Researcher: The site includes the isoleucine that ends the target's chain. The target is a DUF101-domain-containing protein from core chlorophytes, with this sequence: MLLAGGSNLEEAFANAGLGMYNYMTPLTEIVPSCTWDFEVEGHDEQSLLYNFLDELLFVFSTDLLVCCELEVLHLDRETWKIRACGKGENFVRGQHASGTEIKAITYSAMQITEKDNDAEVFVIVDI

The starting design is a 63-residue minibinder: NGLYIFATKHGAVLLTDLDKETGRLIAYIFKDMTLIEIVEVKVSSDEEAQRYIEELREYARNQ

Co-folded model of the target and the binder:
Amino acid sequence: MLLAGGSNLEEAFANAGLGMYNYMTPLTEIVPSCTWDFEVEGHDEQSLLYNFLDELLFVFSTDLLVCCELEVLHLDRETWKIRACGKGENFVRGQHASGTEIKAITYSAMQITEKDNDAEVFVIVDI
Amino acid sequence: NGLYIFATKHGAVLLTDLDKETGRLIAYIFKDMTLIEIVEVKVSSDEEAQRYIEELREYARNQ
Repeated sequence: MLLAGGSNLEEAFANAGLGMYNYMTPLTEIVPSCTWDFEVEGHDEQSLLYNFLDELLFVFSTDLLVCCELEVLHLDRETWKIRACGKGENFVRGQHASGTEIKAITYSAMQITEKDNDAEVFVIVDI
Repeated sequence: NGLYIFATKHGAVLLTDLDKETGRLIAYIFKDMTLIEIVEVKVSSDEEAQRYIEELREYARNQ
């Protein structure tokens, strides 16, 4: 049995993360040579988004890991957990272009909207 | 300074804060992982900037 269709929300979360990474360094320059899985947890939908994006920012700042492919494999609405998989490589100064640093995810004006086949994520990050 | 991120299953649109000295803001439009377009917009007020932001949200929603 195939569980068809990632939900629109999972894809929106992933695209927010990829957009954030792409702003910091062009993802066309990133080779998906390494894979890493991670889990994050929140206590509601907004805290889950916050912690998801914050984890991506954290691994970039600590391990210099940036993914050019990102998938939310499972988003659990009972436990507010995400299991995700990223593929990319370590950022290398002098090889990968540097964009603007993102300092923090914020809750300011955060909105998550779901309807049928539509999901929209809106978030402001501090640069 | 803030960066506004709108994301859907189609991709993402990122918007800078309004540069109050020049009246300009920059939109980065991504489909999947590919930068499709960079749009620089000149606006004369915070209200006009907000209307443009809403237009870009609608564009992202309908890609």

Modeller: All structures and binding outcomes here are computed, with nothing measured. The binder's first strand pairs with the target's last through backbone hydrogen bonds to target Val121, Val123, Val125 and Ile127. Each mutant is compared with the template, the best design so far.

Researcher: Is the Lys9Asn version of the binder better than the starting template?

Modeller: No, they are predicted to be on par, so the template stays. In this binder loop, lysine touches target Glu11 and its backbone hydrogen-bonds to target Asn15. Asparagine keeps the former and trades the latter for contact with target Asn8 and hydrogen bonds to target Ala119, while binder His10 bonds to target Asp118.

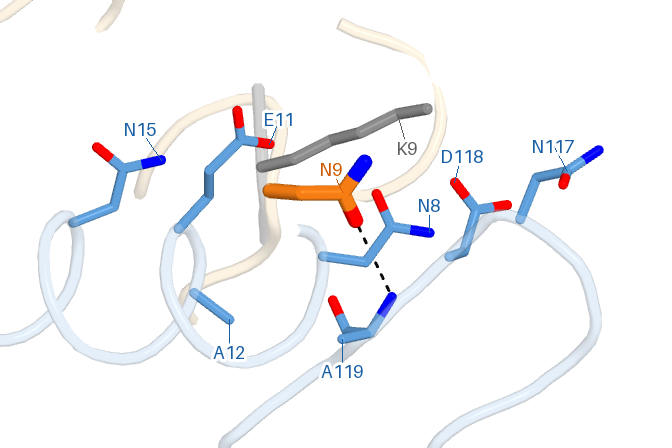
Lys9Asn, with the old side chain gray, the new one orange, and target residues including Asn8, Glu11, Asn15 and Ala119 blue. These views use one predicted model apiece and draw its polar contacts as dashes; only those that persist from model to model count as bonds in the text.

Researcher: Is the Ser44Lys mutant a stronger binder or a weaker one?

Modeller: Neither; predicted binding is equivalent, and serine stays. Neither side chain makes steady contact with the target from this loop.

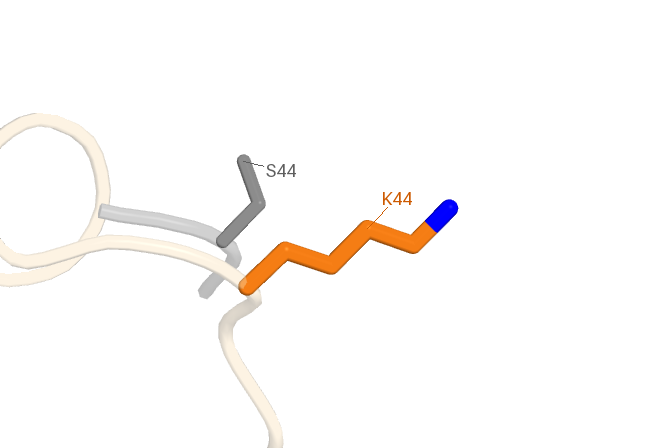
Ser44Lys, with no target residue close enough to draw.

Researcher: Would Gly2Arg outcompete the template for the target?

Modeller: Plausibly yes: it is predicted to bind far better and becomes the template. Glycine in the first strand only grazes target Ile124, Val125 and Ile127, whereas arginine rests against Ile124. A side chain here probably covers that hydrophobic surface and steadies a strand that glycine leaves flexible. Elsewhere, gains include binder Ile5 reaching target Met20, and losses include binder Arg57's salt bridge to target Glu120.

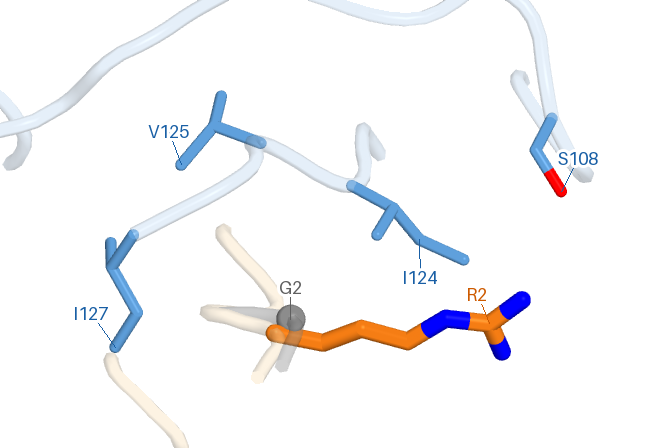
Gly2Arg beside target Ser108, Ile124, Val125 and Ile127.

Researcher: How does Leu3Phe look for binding?

Modeller: Poor; predicted binding deteriorates sharply, so leucine stays. Both residues lie against target Tyr23, Val125 and Ile127, but the mutant loses the backbone hydrogen bond between binder Asn1 and target Ile127. The larger, rigid ring may pry apart the ends of the paired strands.

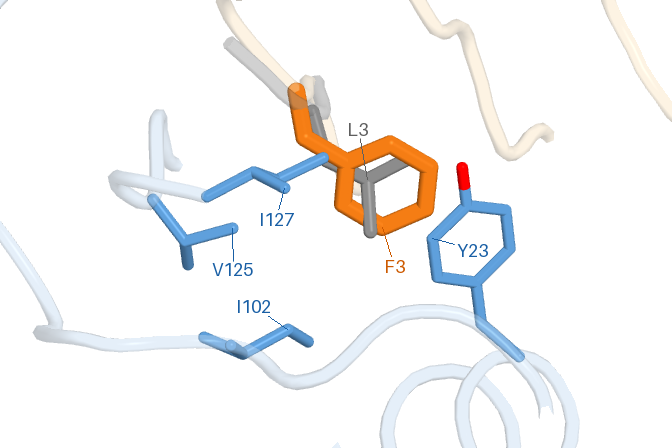
Leu3Phe among target Tyr23, Ile102, Val125 and Ile127.

Researcher: Does Asn1Phe make a better binder than the template?

Modeller: No, it is predicted to be far poorer and is dropped. Either residue, at the tip of the first strand, touches target Ile127 and bonds to its backbone. Binder Lys9 loses a distant hydrogen bond to target Asn117, but the contacts do not readily explain so large a decline.

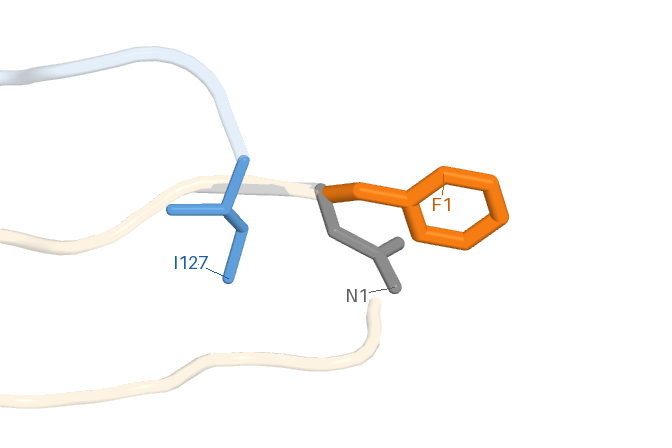
Asn1Phe next to target Ile127.

Researcher: Which describes Ile5Tyr, stronger or weaker?

Modeller: Much weaker in the prediction, so isoleucine stays. From the middle of the first strand, it nestles among target Ala16, Met20, Val123 and Val125. The mutant cannot be placed reliably on the target, so its contacts are unknown. Tyrosine is probably too bulky for this hydrophobic space, and its hydroxyl may be costly to bury.

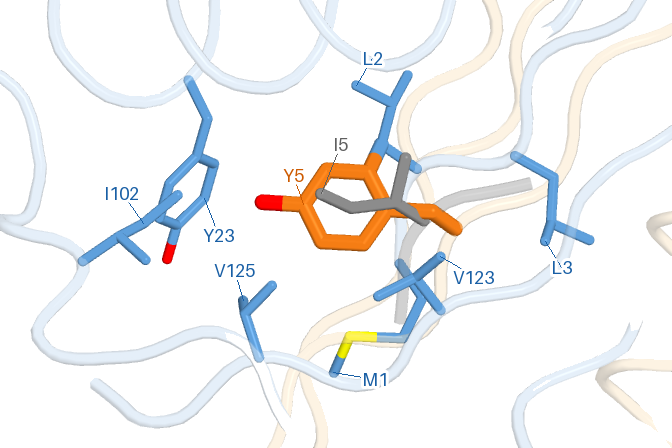
Ile5Tyr, drawn with target residues including Tyr23, Ile102, Val123 and Val125.

Researcher: Would Arg2Lys outcompete the template?

Modeller: Plausibly not; they are modelled as evenly matched, and arginine stays. Lysine keeps the contact with target Ile124 and adds a salt bridge to target Asp126, while binder Tyr28 regains target Tyr23. The new charge pair may barely repay the cost of shedding water.

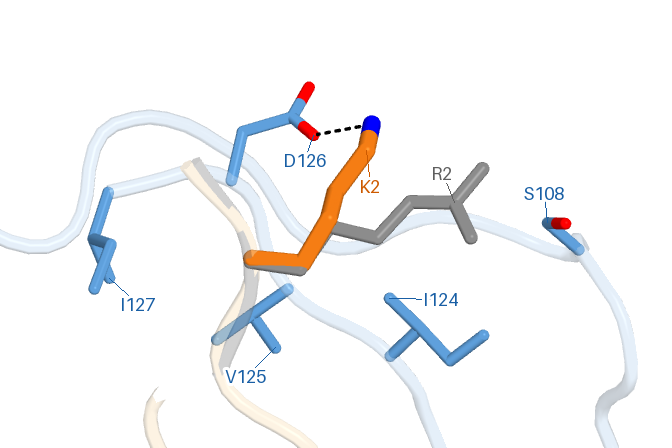
Arg2Lys near target Ser108, Ile124 and Asp126.

Researcher: How does binding look with Arg2Gln?

Modeller: Unremarkable, with predicted binding unchanged and the template retained. Neutral glutamine also leans on target Ile124. This suggests that the advantage over glycine comes from having a side chain of some length, with no need for positive charge.

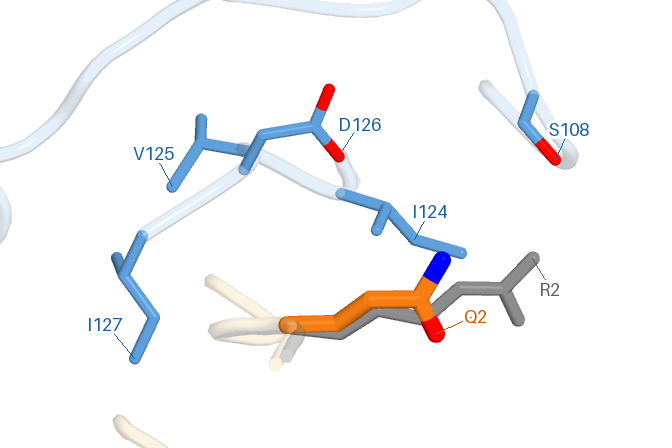
Arg2Gln near target Ser108, Ile124 and Asp126.

Researcher: Is the Val13Ile mutant a better binder?

Modeller: No, the prediction puts it level, so valine stays. In the second strand, valine touches target Asn15, and the longer isoleucine also reaches target Gly19. Binder Tyr28 meets target Tyr23 too, but this extra contact with the target's helix appears to add little.

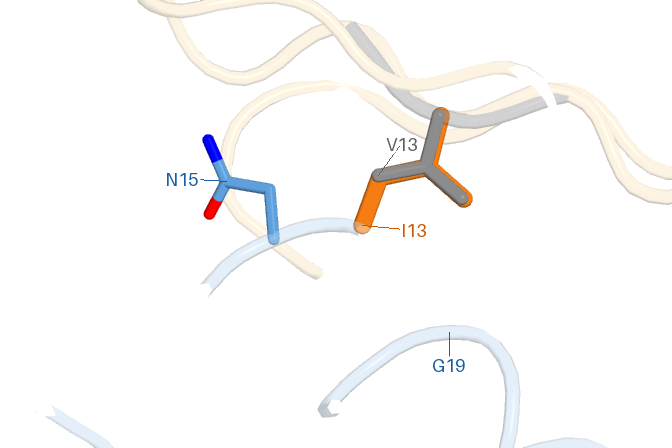
Val13Ile facing target Asn15 and Gly19.

Researcher: On the template carrying Arg2, is Lys9Asn stronger or weaker?

Modeller: Stronger, by prediction, and it becomes the template. Here the loop's lysine already hydrogen-bonds to target Asn8, Asn117 and Ala119. Asparagine keeps the bond to target Asn8 and the backbone pairing with target Ala119, gives up touching target Glu11, and bonds through its side chain to the target backbone at Asn117 and Ala119. Binder His10 also gains a hydrogen bond to target Asp118.

The short amide may fasten the loop more snugly. Since the same substitution is neutral with glycine at binder position 2, its benefit seems to depend on how the rest of the strand is seated.

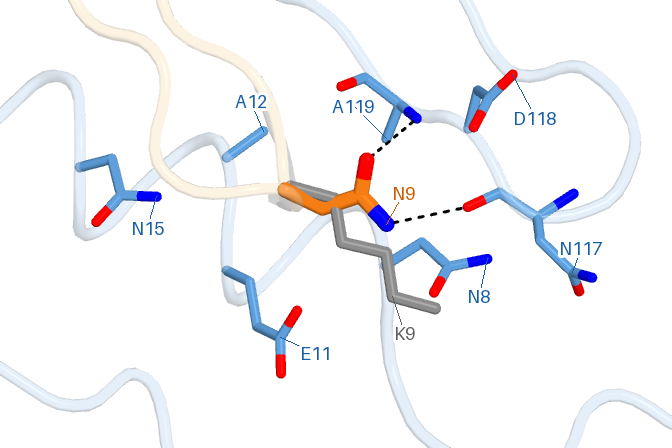
Lys9Asn among target Asn8, Glu11, Asn117, Asp118 and Ala119.

Researcher: Would Ser44Lys outcompete this new template?

Modeller: Plausibly not; they are expected to bind alike, and serine stays. The loop position still has no lasting target contact, although binder Tyr28 picks up target Tyr23.

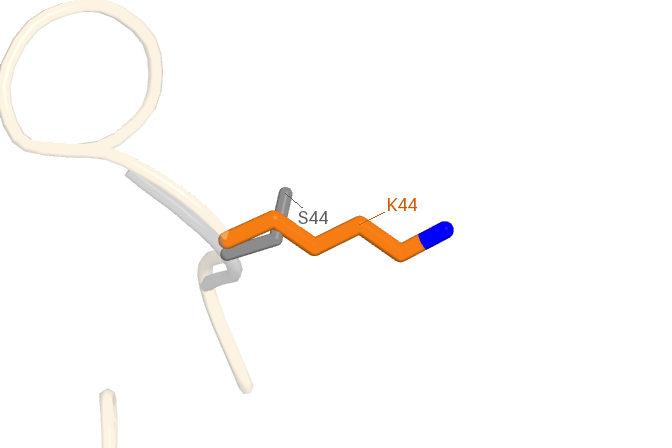
Ser44Lys, with no target residue within drawing range.

Researcher: How does Thr34Val look?

Modeller: Predicted binding is unchanged, so threonine stays. Swapping a hydroxyl for a methyl in the fourth strand probably matters little because neither residue steadily engages the target.

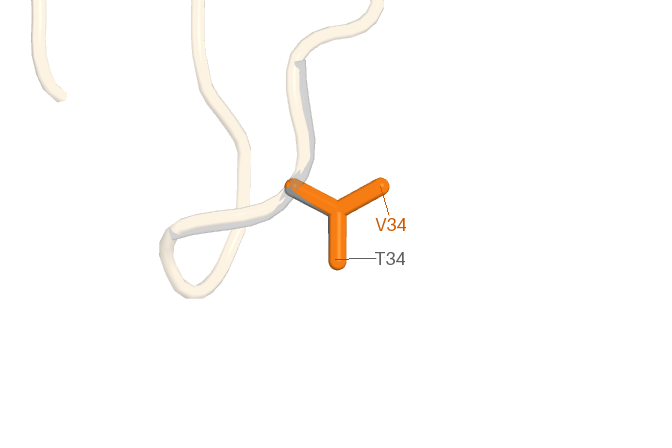
Thr34Val, with no target residue near enough to show.

Researcher: Is Tyr59Lys an improvement on the template?

Modeller: No, computed binding is on par, and tyrosine stays. Neither the ring nor the charged chain holds a target contact from this spot on the binder's helix. Binder Tyr28 again meets target Tyr23, without evident benefit.

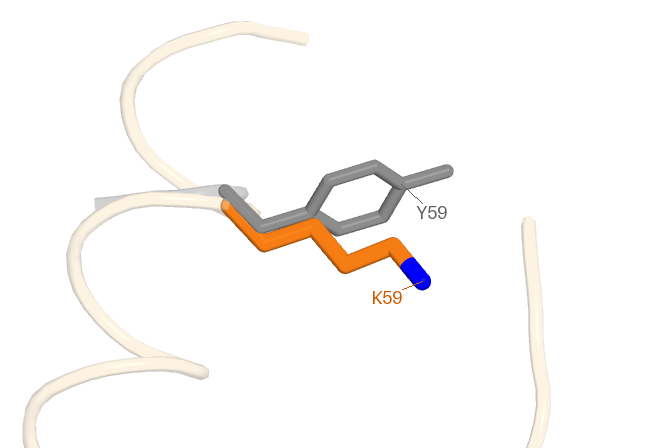
Tyr59Lys, with no target residue close enough to appear.

Researcher: Does Phe30Tyr bind more strongly or more weakly?

Modeller: Neither, according to the prediction, so phenylalanine stays. From the third strand it just brushes target Asn22, whereas tyrosine hydrogen-bonds to it. That bond may simply replace one with water.

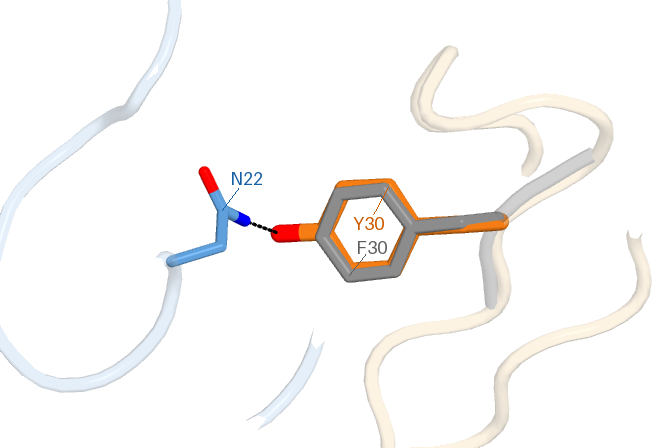
Phe30Tyr beside target Asn22.

Researcher: Would Leu3Glu beat the template to the target?

Modeller: No, it is predicted to lose by a wide margin, and leucine stays. Glutamate still touches target Tyr23, Val125 and Ile127, but a charge probably sits badly among these largely nonpolar neighbours. As with phenylalanine here, binder Asn1 loses its backbone bond to target Ile127, suggesting that leucine's fit helps hold the strand's end in place.

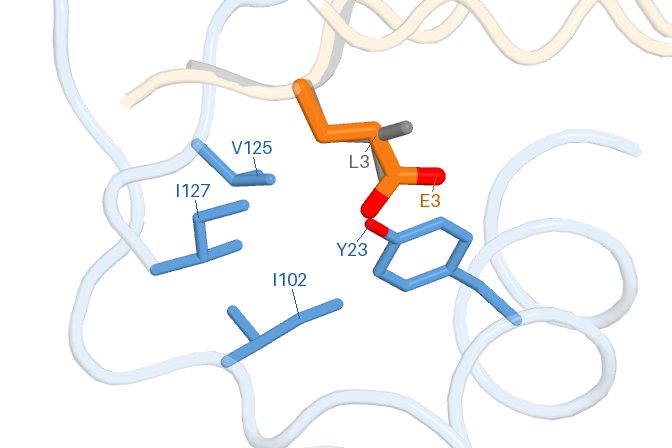
Leu3Glu among target Tyr23, Ile102, Val125 and Ile127.

Researcher: What is the outlook for Val39Ile?

Modeller: Unremarkable: modelled binding is about the same, and valine stays. This fourth-strand position has no stable target contact with or without the extra carbon.

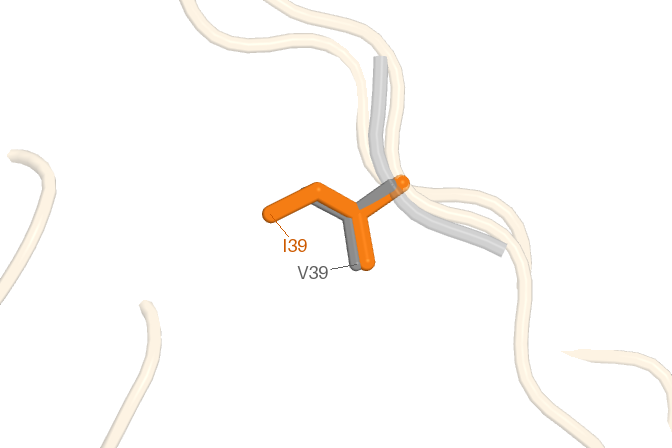
Val39Ile, with no target residue near enough to draw.

Researcher: Which design is best overall?

Modeller: The one carrying Gly2Arg and Lys9Asn, which has a confidently modelled interface and is predicted to bind far better than the start: NRLYIFATNHGAVLLTDLDKETGRLIAYIFKDMTLIEIVEVKVSSDEEAQRYIEELREYARNQ

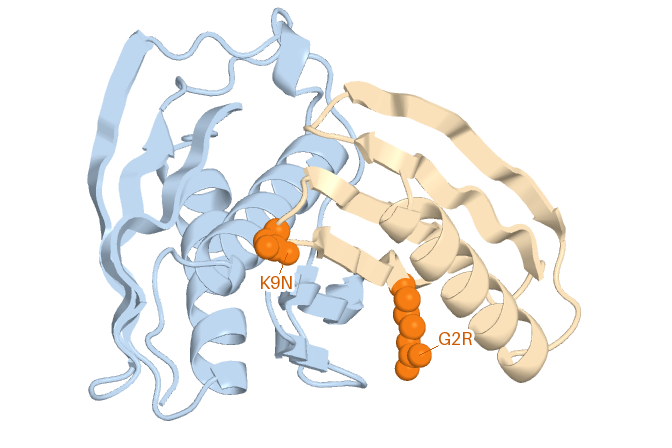
The final complex, with the target pale blue, the binder pale orange, and the side chains from Gly2Arg and Lys9Asn as orange spheres.

Researcher: What does this target want from a binder?

Modeller: The predictions favor a strand paired along target Val121 to Ile127, with aliphatic side chains facing the target's helix: binder Leu3 against target Tyr23, and binder Ile5 against target Ala16 and Met20. At binder position 2 they favor a side chain that covers target Ile124, with arginine, lysine and glutamine serving about equally. With Arg2 present, they favor asparagine at binder position 9, bonding to the target backbone at Asn117 and Ala119.

Extra contacts from binder positions 13 and 30 bring no predicted gain, nor do the substitutions away from the interface. In the binder's first strand, the predictions argue against phenylalanine in place of Asn1, glycine at position 2, phenylalanine or glutamate at position 3, and tyrosine at position 5.